The target was a glutaredoxin family protein from Actinomycetes. Its site spanned a helical face, an acidic patch and a strand running into a loop. All structures and outcomes here were computed, and none came from an assay.

Target: MAWAPAGRLAVVTREGCQLCVVALETVRRVAAEHDLDVEVVDVDRDPELLARYSEEVPVTFVDGAQHDYWRVDETRLRAALERS

Starting antibody Fv: VH: EVQLQESGPSLVKPSQTLSLTCSVTGDSISVKELNWIRKFPGNKLEYMGYIDRSGSTDYSPSLKSRISITRDTSKNQHYLQLNSVTSEDTATYYCASIGTADVLALQYWGQGTTLTVSS VL: DIVMTQSHKFMSTSVGHRVSITCKASQDIYFLLAWYQQKPGQSPKLLIYWASNRFTGVPDRFTGSGSGTDFTLTISNVQSEDLADYFCQQNYTHLLTFGGGTKLEIK

The two are predicted to dock like this:
């Protein structure tokens, strides 16, 4: 069964990824403002995730859809969360 | 190896639409985002916007009302349109690309094409 | 928009000297800063990425430093071919922004 986000916010990451650290800090900051949990998924644990997202990590998902990759703009992320 | 090349007219009249093409050759799979940048006569660089692999775009706030970036994936070409130009749009226009997330910087640049807006 | 400020538009130095070009971000951008060199008549070339990593082929005399909001490009043992405009650029957001540029002249 293909992976899908369990909640409103998920980030697909990789161990040792400096860019992922920056993205997660932004996502967690915005998540705290909205009382949301952040699901964190290791891209290397699942061959399907690796095939789909390896070159795009970190990949941020909002409400089940890919929101952004490599970077997260907190203004755009807030807007996405508030649209639903 | 990726090569980028801008093409289009060198002169446009005020109030018209500026239209430029960026052609991608070589290892085109390395191009994840195609960006447009311009350099003004005063040597200042301005980031204009991008189009990514999914076709999603975003534009600098100052240009958002009159800019459009599109692409034709079958031709490996990307297009810049800027509506309602004035003499303040006179610049050298570049397309540039980020190669990989490991670098996350503009590694590939076209040679640039100078466009003058004049009556 | 994240504003990138290079406080010196123009700098002059001599061959063999050391020069430092500064860049300040209007907010924390962590290490996500690049430096570009643009020689007369050429396109910009990537020098430094992630604040301090030299890109392939860039001489050791080019050093990037800083994090957060304050960044520096240092050119040691300046050579005549270093005559160029130098631009910093943040890559923290998808909408990139450049500093105003610093023109380096060699006496």
């Amino acid at each position: 069964m293909a992976w899908a986000p369990a909640g409103r916010l998920a980030v697909v990451t990789r161990e040792g990824c400096q860019l992922c650290v920056v993205a997660l800090e932004t996502v967690r900051r915005v998540a705290a403002e909205h009382d949301l949990d952040v699901e964190v998924v290791d891209v290397d644990r699942d061959p399907e995730l690796l095939a789909r997202y390896s070159e795009e990590v970190p990949v941020t998902f909002v409400d089940g859809a890919q929101h952004d990759y490599w970077r997260v703009d907190e203004t755009r992320l807030r807007a996405a969360l508030e649209r639903s | 190896e990726v090569q980028l090349q801008e093409s289009g007219p060198s002169l446009v009249k005020p109030s018209q639409t500026l239209s430029l093409t960026c052609s991608v050759t070589g290892d085109s799979i390395s191009v994840k985002e195609l960006n447009w940048i311009r350099k003004f006569p005063g040597n200042k660089l301005e980031y204009m916007g991008y189009i990514d692999r999914s076709g999603s775009t975003d534009y600098s706030p100052s240009l958002k009302s009159r800019i459009s970036i599109t692409r034709d994936t079958s031709k490996n070409q990307h297009y810049l349109q800027l509506n309602s130009v004035t003499s303040e749009d006179t610049a050298t226009y570049y397309c540039a690309s980020i190669g990989t997330a490991d670098v996350l910087a503009l590694q590939y640049w076209g040679q640039g094409t100078t466009l003058t807006v004049s009556s | 928009d994240i504003v990138m400020t290079q406080s010196h538009k123009f700098m002059s130095t001599s061959v063999g000297h050391r020069v430092s070009i500064t860049c300040k971000a209007s907010q924390d951008i962590y290490f996500l800063l690049a430096w570009y060199q643009q020689k007369p008549g050429q396109s910009p070339k990537l020098l430094i990425y992630w604040a301090s990593n030299r890109f392939t082929g860039v001489p050791d005399r080019f050093t990037g430093s800083g994090s957060g909001t304050d960044f520096t490009l240092t050119i040691s043992n300046v050579q005549s071919e270093d005559l160029a405009d130098y631009f910093c650029q943040q890559n923290y957001t998808h909408l990139l922004t450049f500093g105003g540029g610093t023109k380096l002249e060699i006496k």

Binder residues are marked HC (heavy chain) or LC (light chain) and numbered sequentially along each chain; unmarked residues belong to the target.

At the start, the light chain covered the helical face at Q18, L19, V22, E25 and T26, while its CDR-L3 reached D68, Y69 and R71. HC I98, HC A101 and HC L104 in CDR-H3 gathered around W70. In CDR-H1, HC K32 and HC E33 formed salt bridges with E55 and R71, respectively.

## Design 1

HC K32->L, HC D58->E and LC L32->F were together disfavored by the calculation. HC L32 gave up the E55 salt bridge and W70 contact, while HC E58 in CDR-H2 gained a bridge to R76. LC F32 reached V22 as well as L19, but LC Y92 lost V22 and T26, suggesting that the larger ring crowded it.

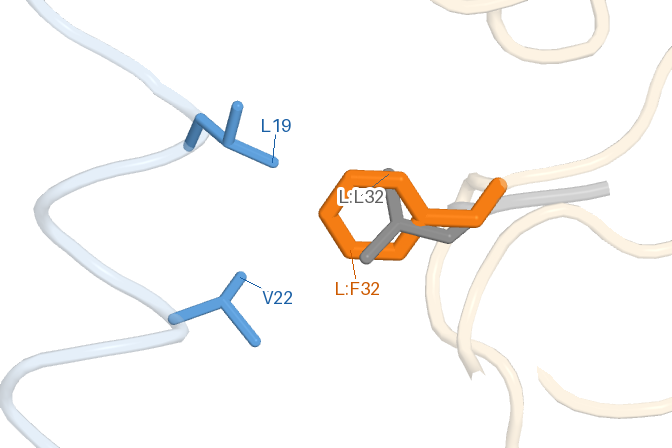
LC L32->F beside L19 and V22, with the old side chain gray, the new one orange and target residues blue. Here and below, any dashes link polar atoms that lie close in one sampled model; some don't hold up in repeat predictions, and the text doesn't count them.

## Design 2

HC Y50->S, HC L104->E and LC T93->V scored below the starting design. HC E104 formed a salt bridge with R71 but left L19, and LC V93 lost the backbone hydrogen bond to R71. HC position 50 made no contact either way. The new ion pair may not have repaid the lost hydrophobic cover.

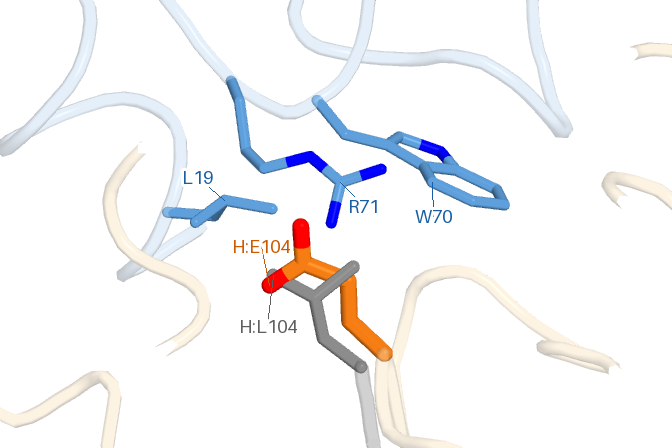
HC L104->E with L19, W70 and R71.

## Design 3

HC L104->Y, LC F31->Y and LC Y92->E made a far poorer predicted binder. HC Y104 kept leucine's partners and added a hydrogen bond to R71. However, LC Y31 left Q18 and V22, and LC E92 left V22 and T26. Uncovering the helical face was a plausible cost.

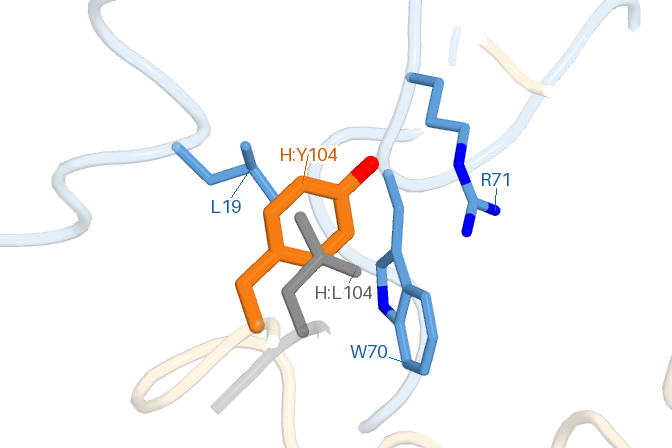
HC L104->Y with L19, W70 and R71.

## Design 4

HC A101->D, HC L104->R, LC Y92->F and LC H94->T were predicted to be strongly deleterious. The modelled arrangement was too uncertain to read contacts from. Placing two charges where nonpolar side chains had met W70 may have contributed.

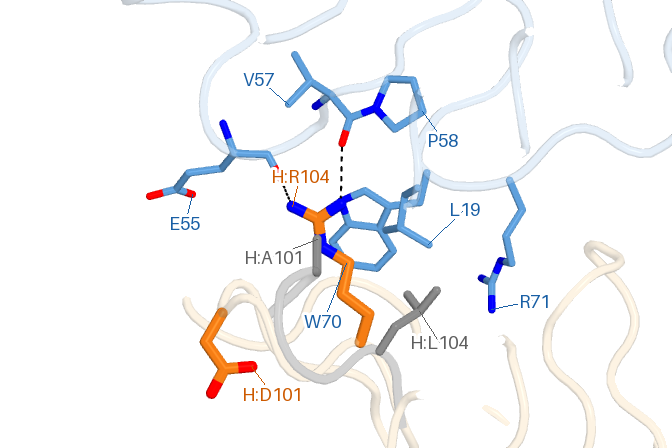
HC L104->R and HC A101->D near L19, E55, W70 and R71.

## Design 5

HC E33->R, HC D58->E, LC Y30->F and LC N91->H scored far below the running best, still the starting design. HC R33 lost the R71 salt bridge, as expected for like charges, and LC F30 lost V22 and E25. The binder settled differently, with LC H91 meeting W70, HC K32 leaving E55 and HC E58 unengaged.

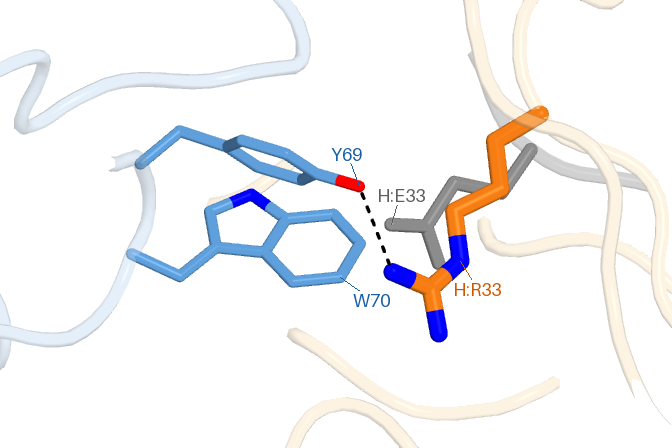
HC E33->R near Y69 and W70, with the old binder laid onto the new pose.

## Design 6

HC L34->W and LC N91->S were favored by the calculation, and both were carried forward. LC N91 had only grazed R71, whereas the smaller serine made a backbone hydrogen bond to it. HC R53 engaged E56 and Y69, although HC K32 released E55 and W70. HC position 34 stayed off the target, so any effect there was presumably indirect; neither substitution was tested alone.

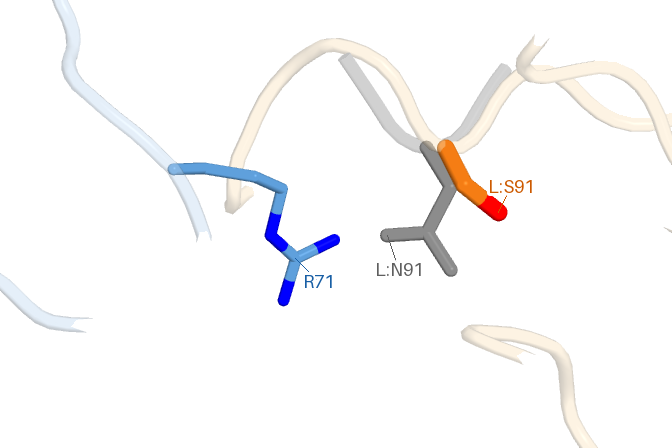
LC N91->S beside R71.

## Design 7

HC A101->S, HC L104->S, LC Y30->F and LC W50->Y were heavily disfavored against the new running best. HC S101 still met W70 and LC Y50 still met Q18. But HC S104 seemed too short to fill the space among L19, W70 and R71, and LC F30 lacked the hydroxyl for hydrogen bonding to E25.

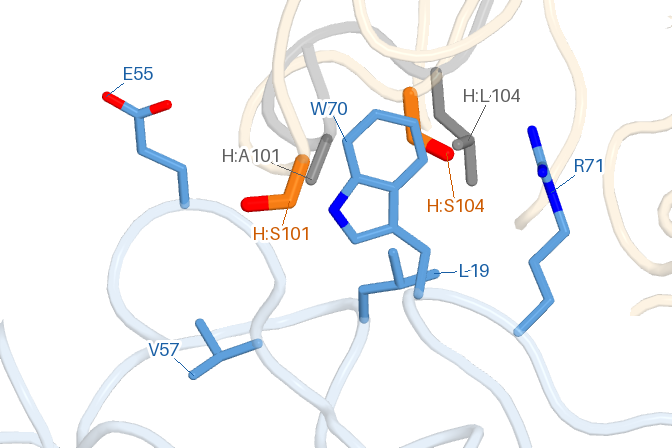
HC A101->S and HC L104->S near L19, W70 and R71.

## Design 8

HC D52->H, HC A101->V, LC Y30->L and LC S91->R gave a much poorer predicted binder. HC H52 and HC V101 gained hydrogen bonds to E56 and E55, respectively, but LC L30 lost E25 and the binder moved. LC R91 met W70 instead of bonding to R71, and the HC E33 bridge to R71 broke. Another positive charge near R71 may have been disruptive.

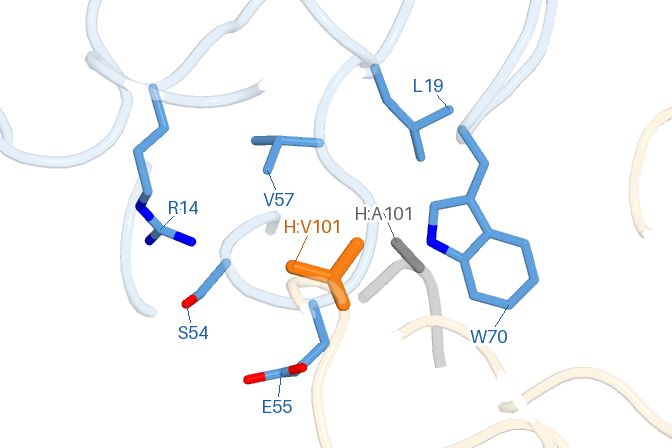
HC A101->V near E55, V57 and W70.

## Design 9

HC I98->P, HC A101->M, HC L104->D and LC Y30->F scored far below the running best. HC P98 and HC M101 kept W70, with the methionine also reaching V57. HC D104 paired with R71 but abandoned L19 and W70, echoing design 2's exchange of nonpolar contact for charge. LC F30 again lost the E25 hydrogen bond.

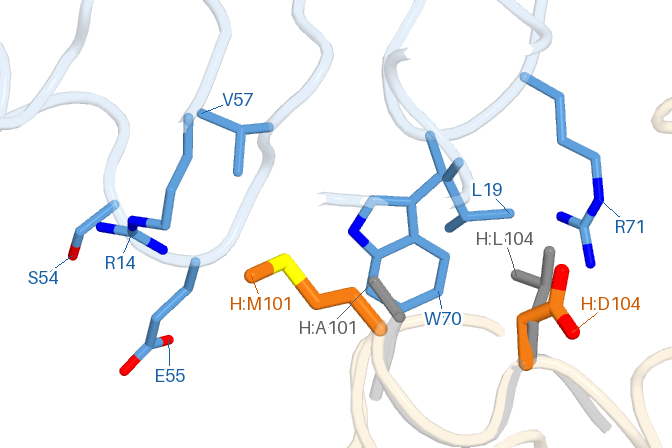
HC L104->D and HC A101->M near L19, V57, W70 and R71.

## Design 10

HC E33->L, HC L104->T and LC L96->W were predicted to be highly deleterious. HC L33 kept only W70, losing Y69 and the R71 salt bridge, and HC T104 kept only L19. LC W96 in CDR-L3 lay against R71, but an aromatic neighbor apparently could not replace what was removed.

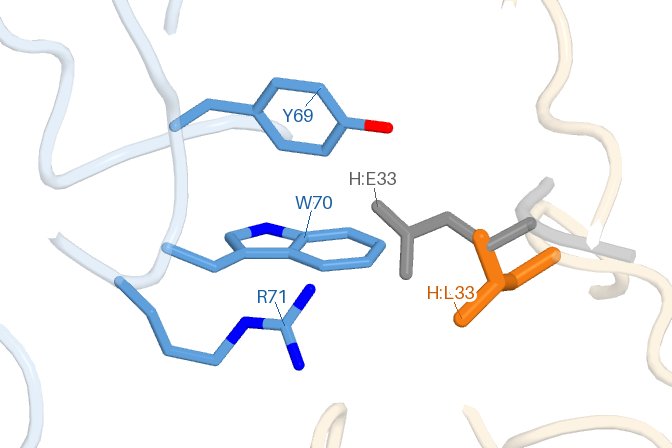
HC E33->L with Y69, W70 and R71.

## Design 11

HC S30->T, HC R53->H, HC S54->H and LC F55->H made a better predicted binder, which became the running best. In CDR-H2, HC H53 exchanged arginine's salt bridge to E56 for a hydrogen bond, and HC H54 added another where serine had been unengaged. Both also rested against Y69, a pairing suited to histidine's polar, flat ring.

HC D52 gained a hydrogen bond to Y69 and HC K32 recovered E55 and W70, while HC E33 kept only R71. HC T30 and LC H55 stayed off the target, making the histidine pair the likeliest, though unisolated, contributor.

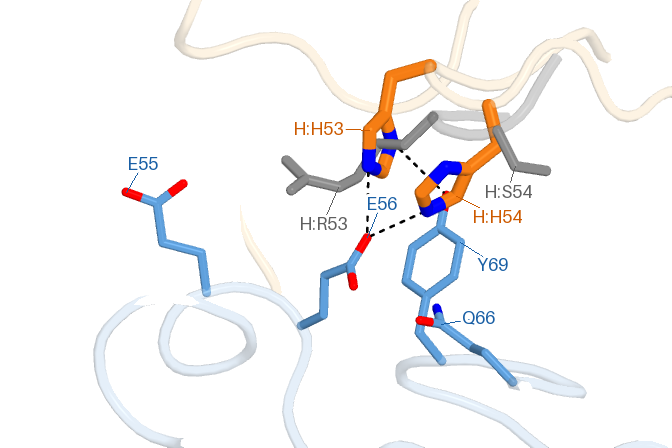
HC R53->H and HC S54->H near E56 and Y69.

## Design 12

HC D58->N and HC L104->V scored below this running best. Neutral HC N58 lost the R76 salt bridge that aspartate had by then formed, and the shorter HC V104 no longer reached L19. Either modest change could have been costly.

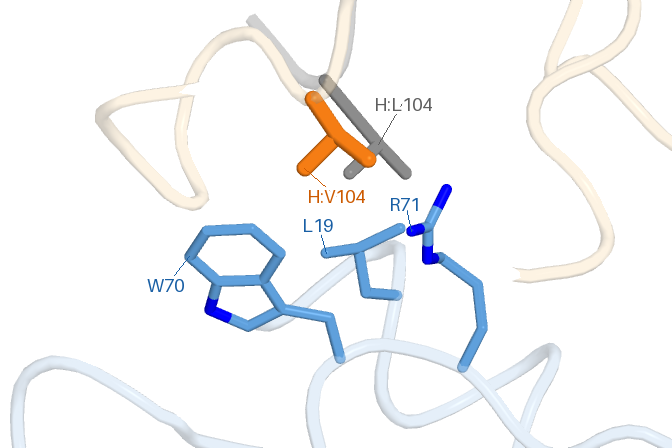
HC L104->V with L19, W70 and R71.

## Design 13

The calculation disfavored HC K32->Y, HC A101->V, HC L104->I and LC Y30->N. HC V101 and HC I104 preserved their predecessors' contacts. HC Y32 gained a backbone hydrogen bond to Y69 but could not form the E55 salt bridge, and LC N30 lost E25. Bonds to R76 also disappeared, so the cost may have been spread over several polar contacts.

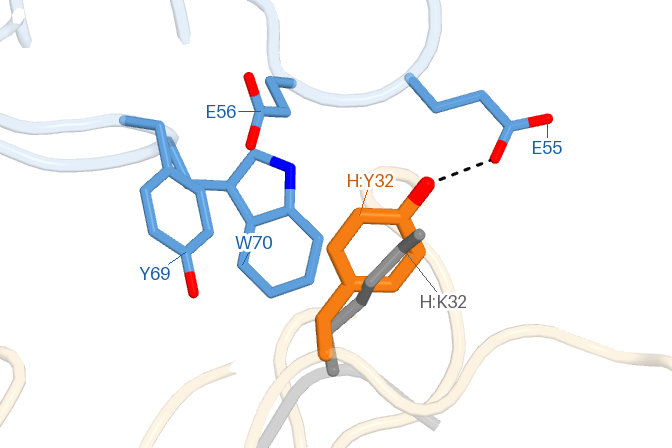
HC K32->Y near E55, Y69 and W70.

## Design 14

HC S56->N, HC G99->T and HC Q107->E were predicted to be beneficial, and all three were kept. HC positions 56 and 107 remained off the target, and HC T99 only brushed W70, as glycine had. The contacts did not explain the gain; threonine may have stiffened CDR-H3.

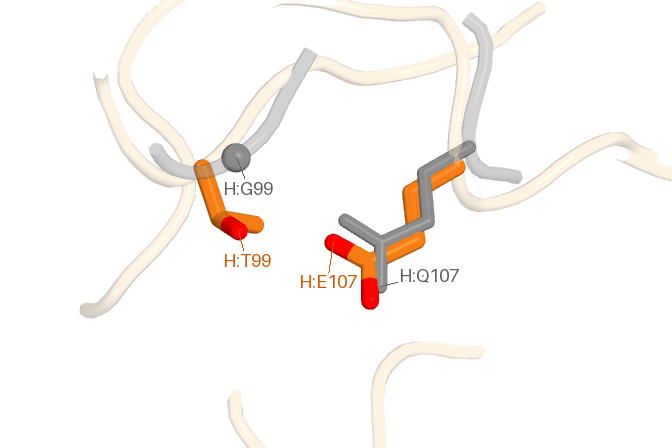
HC G99->T and HC Q107->E, with no target residue close enough to draw.

## Design 15

HC Y50->T, HC L104->K, LC F31->V and LC S91->G scored far below the running best. HC K104 kept L19 and W70 but lost R71, possibly through charge repulsion, and the smaller LC V31 lost V22. HC T50 gave up a marginal R76 contact. LC G91 retained the backbone hydrogen bond to R71, which thus did not require serine's hydroxyl.

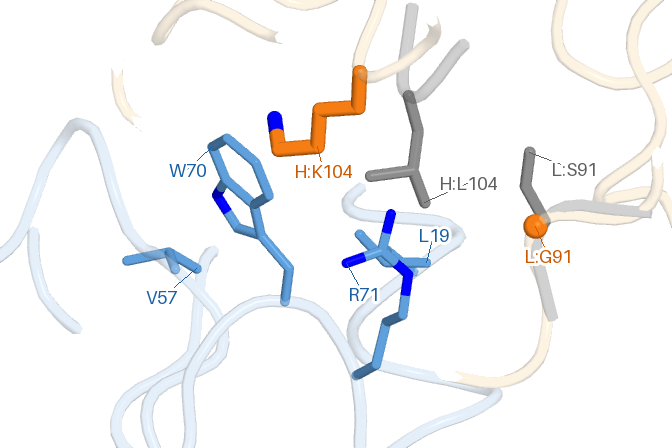
HC L104->K and LC S91->G near L19, W70 and R71.

## Design 16

HC K32->L, HC I98->Y, HC T99->I and LC L96->D yielded a poorer predicted binder. HC Y98 still met W70, and HC I99 still only skimmed it. LC D96 gained a salt bridge to R71, while HC L32 stayed against E55 and W70 but lost its own bridge. That loss, or the cost of burying aspartate, may have outweighed the gain.

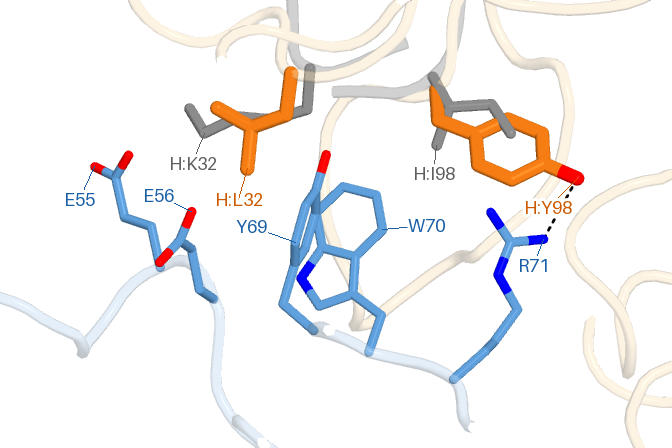
HC K32->L and HC I98->Y near E55, W70 and R71.

## Design 17

HC I98->D and HC L104->F were disfavored by the calculation. HC F104 retained all of leucine's partners, whereas HC D98 largely withdrew from W70. A carboxylate was probably a poor neighbor for the indole, although phenylalanine's bulk could also have mattered.

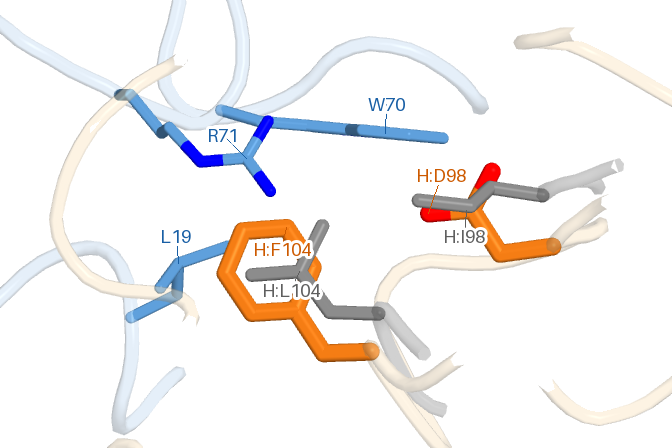
HC L104->F and HC I98->D with L19, W70 and R71.

## What the predictions favored

Design 14 was the overall best, combining the substitutions of designs 6, 11 and 14. It was a far better predicted binder than the start, with a confidently modelled interface.

Final design: VH: EVQLQESGPSLVKPSQTLSLTCSVTGDSITVKEWNWIRKFPGNKLEYMGYIDHHGNTDYSPSLKSRISITRDTSKNQHYLQLNSVTSEDTATYYCASITTADVLALEYWGQGTTLTVSS VL: DIVMTQSHKFMSTSVGHRVSITCKASQDIYFLLAWYQQKPGQSPKLLIYWASNRHTGVPDRFTGSGSGTDFTLTISNVQSEDLADYFCQQSYTHLLTFGGGTKLEIK

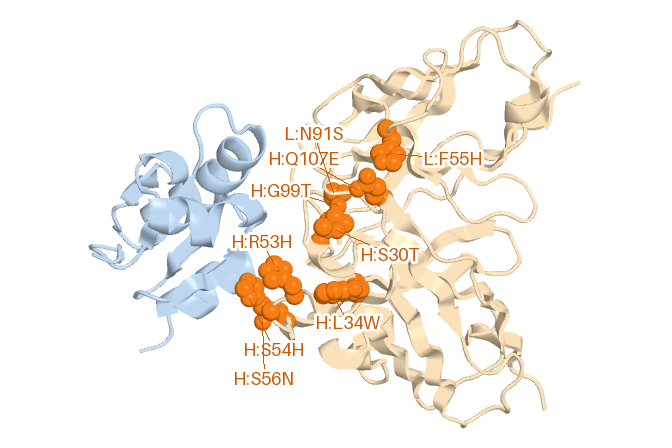
The final complex, with the target pale blue, the binder pale orange and side chains differing from the start as orange spheres.

The predictions favored a nonpolar center, with HC I98 and HC A101 against W70 and HC L104 spanning L19, W70 and R71. Every design replacing that leucine scored lower, though always with other substitutions. On the helical face, they favored hydrophobic and aromatic cover from LC Y30, LC F31, LC L32, LC W50 and LC Y92, with the LC Y30 hydroxyl bonding to E25.

Around this center, they favored matched polar partners: HC K32 for E55, HC E33 for R71, and HC H53 and HC H54 for E56 and Y69, with HC D52 also bonding to Y69. In CDR-L3, small LC S91 and LC T93 made backbone hydrogen bonds to R71, while LC H94 linked D68 and R76.

Since substitutions came in groups, these preferences remained inferences. The changes to avoid appeared to be charged or shortened side chains in the nonpolar center, added positive charge near R71, removal of the E55 or R71 salt bridges, and loss of aromatic cover over V22.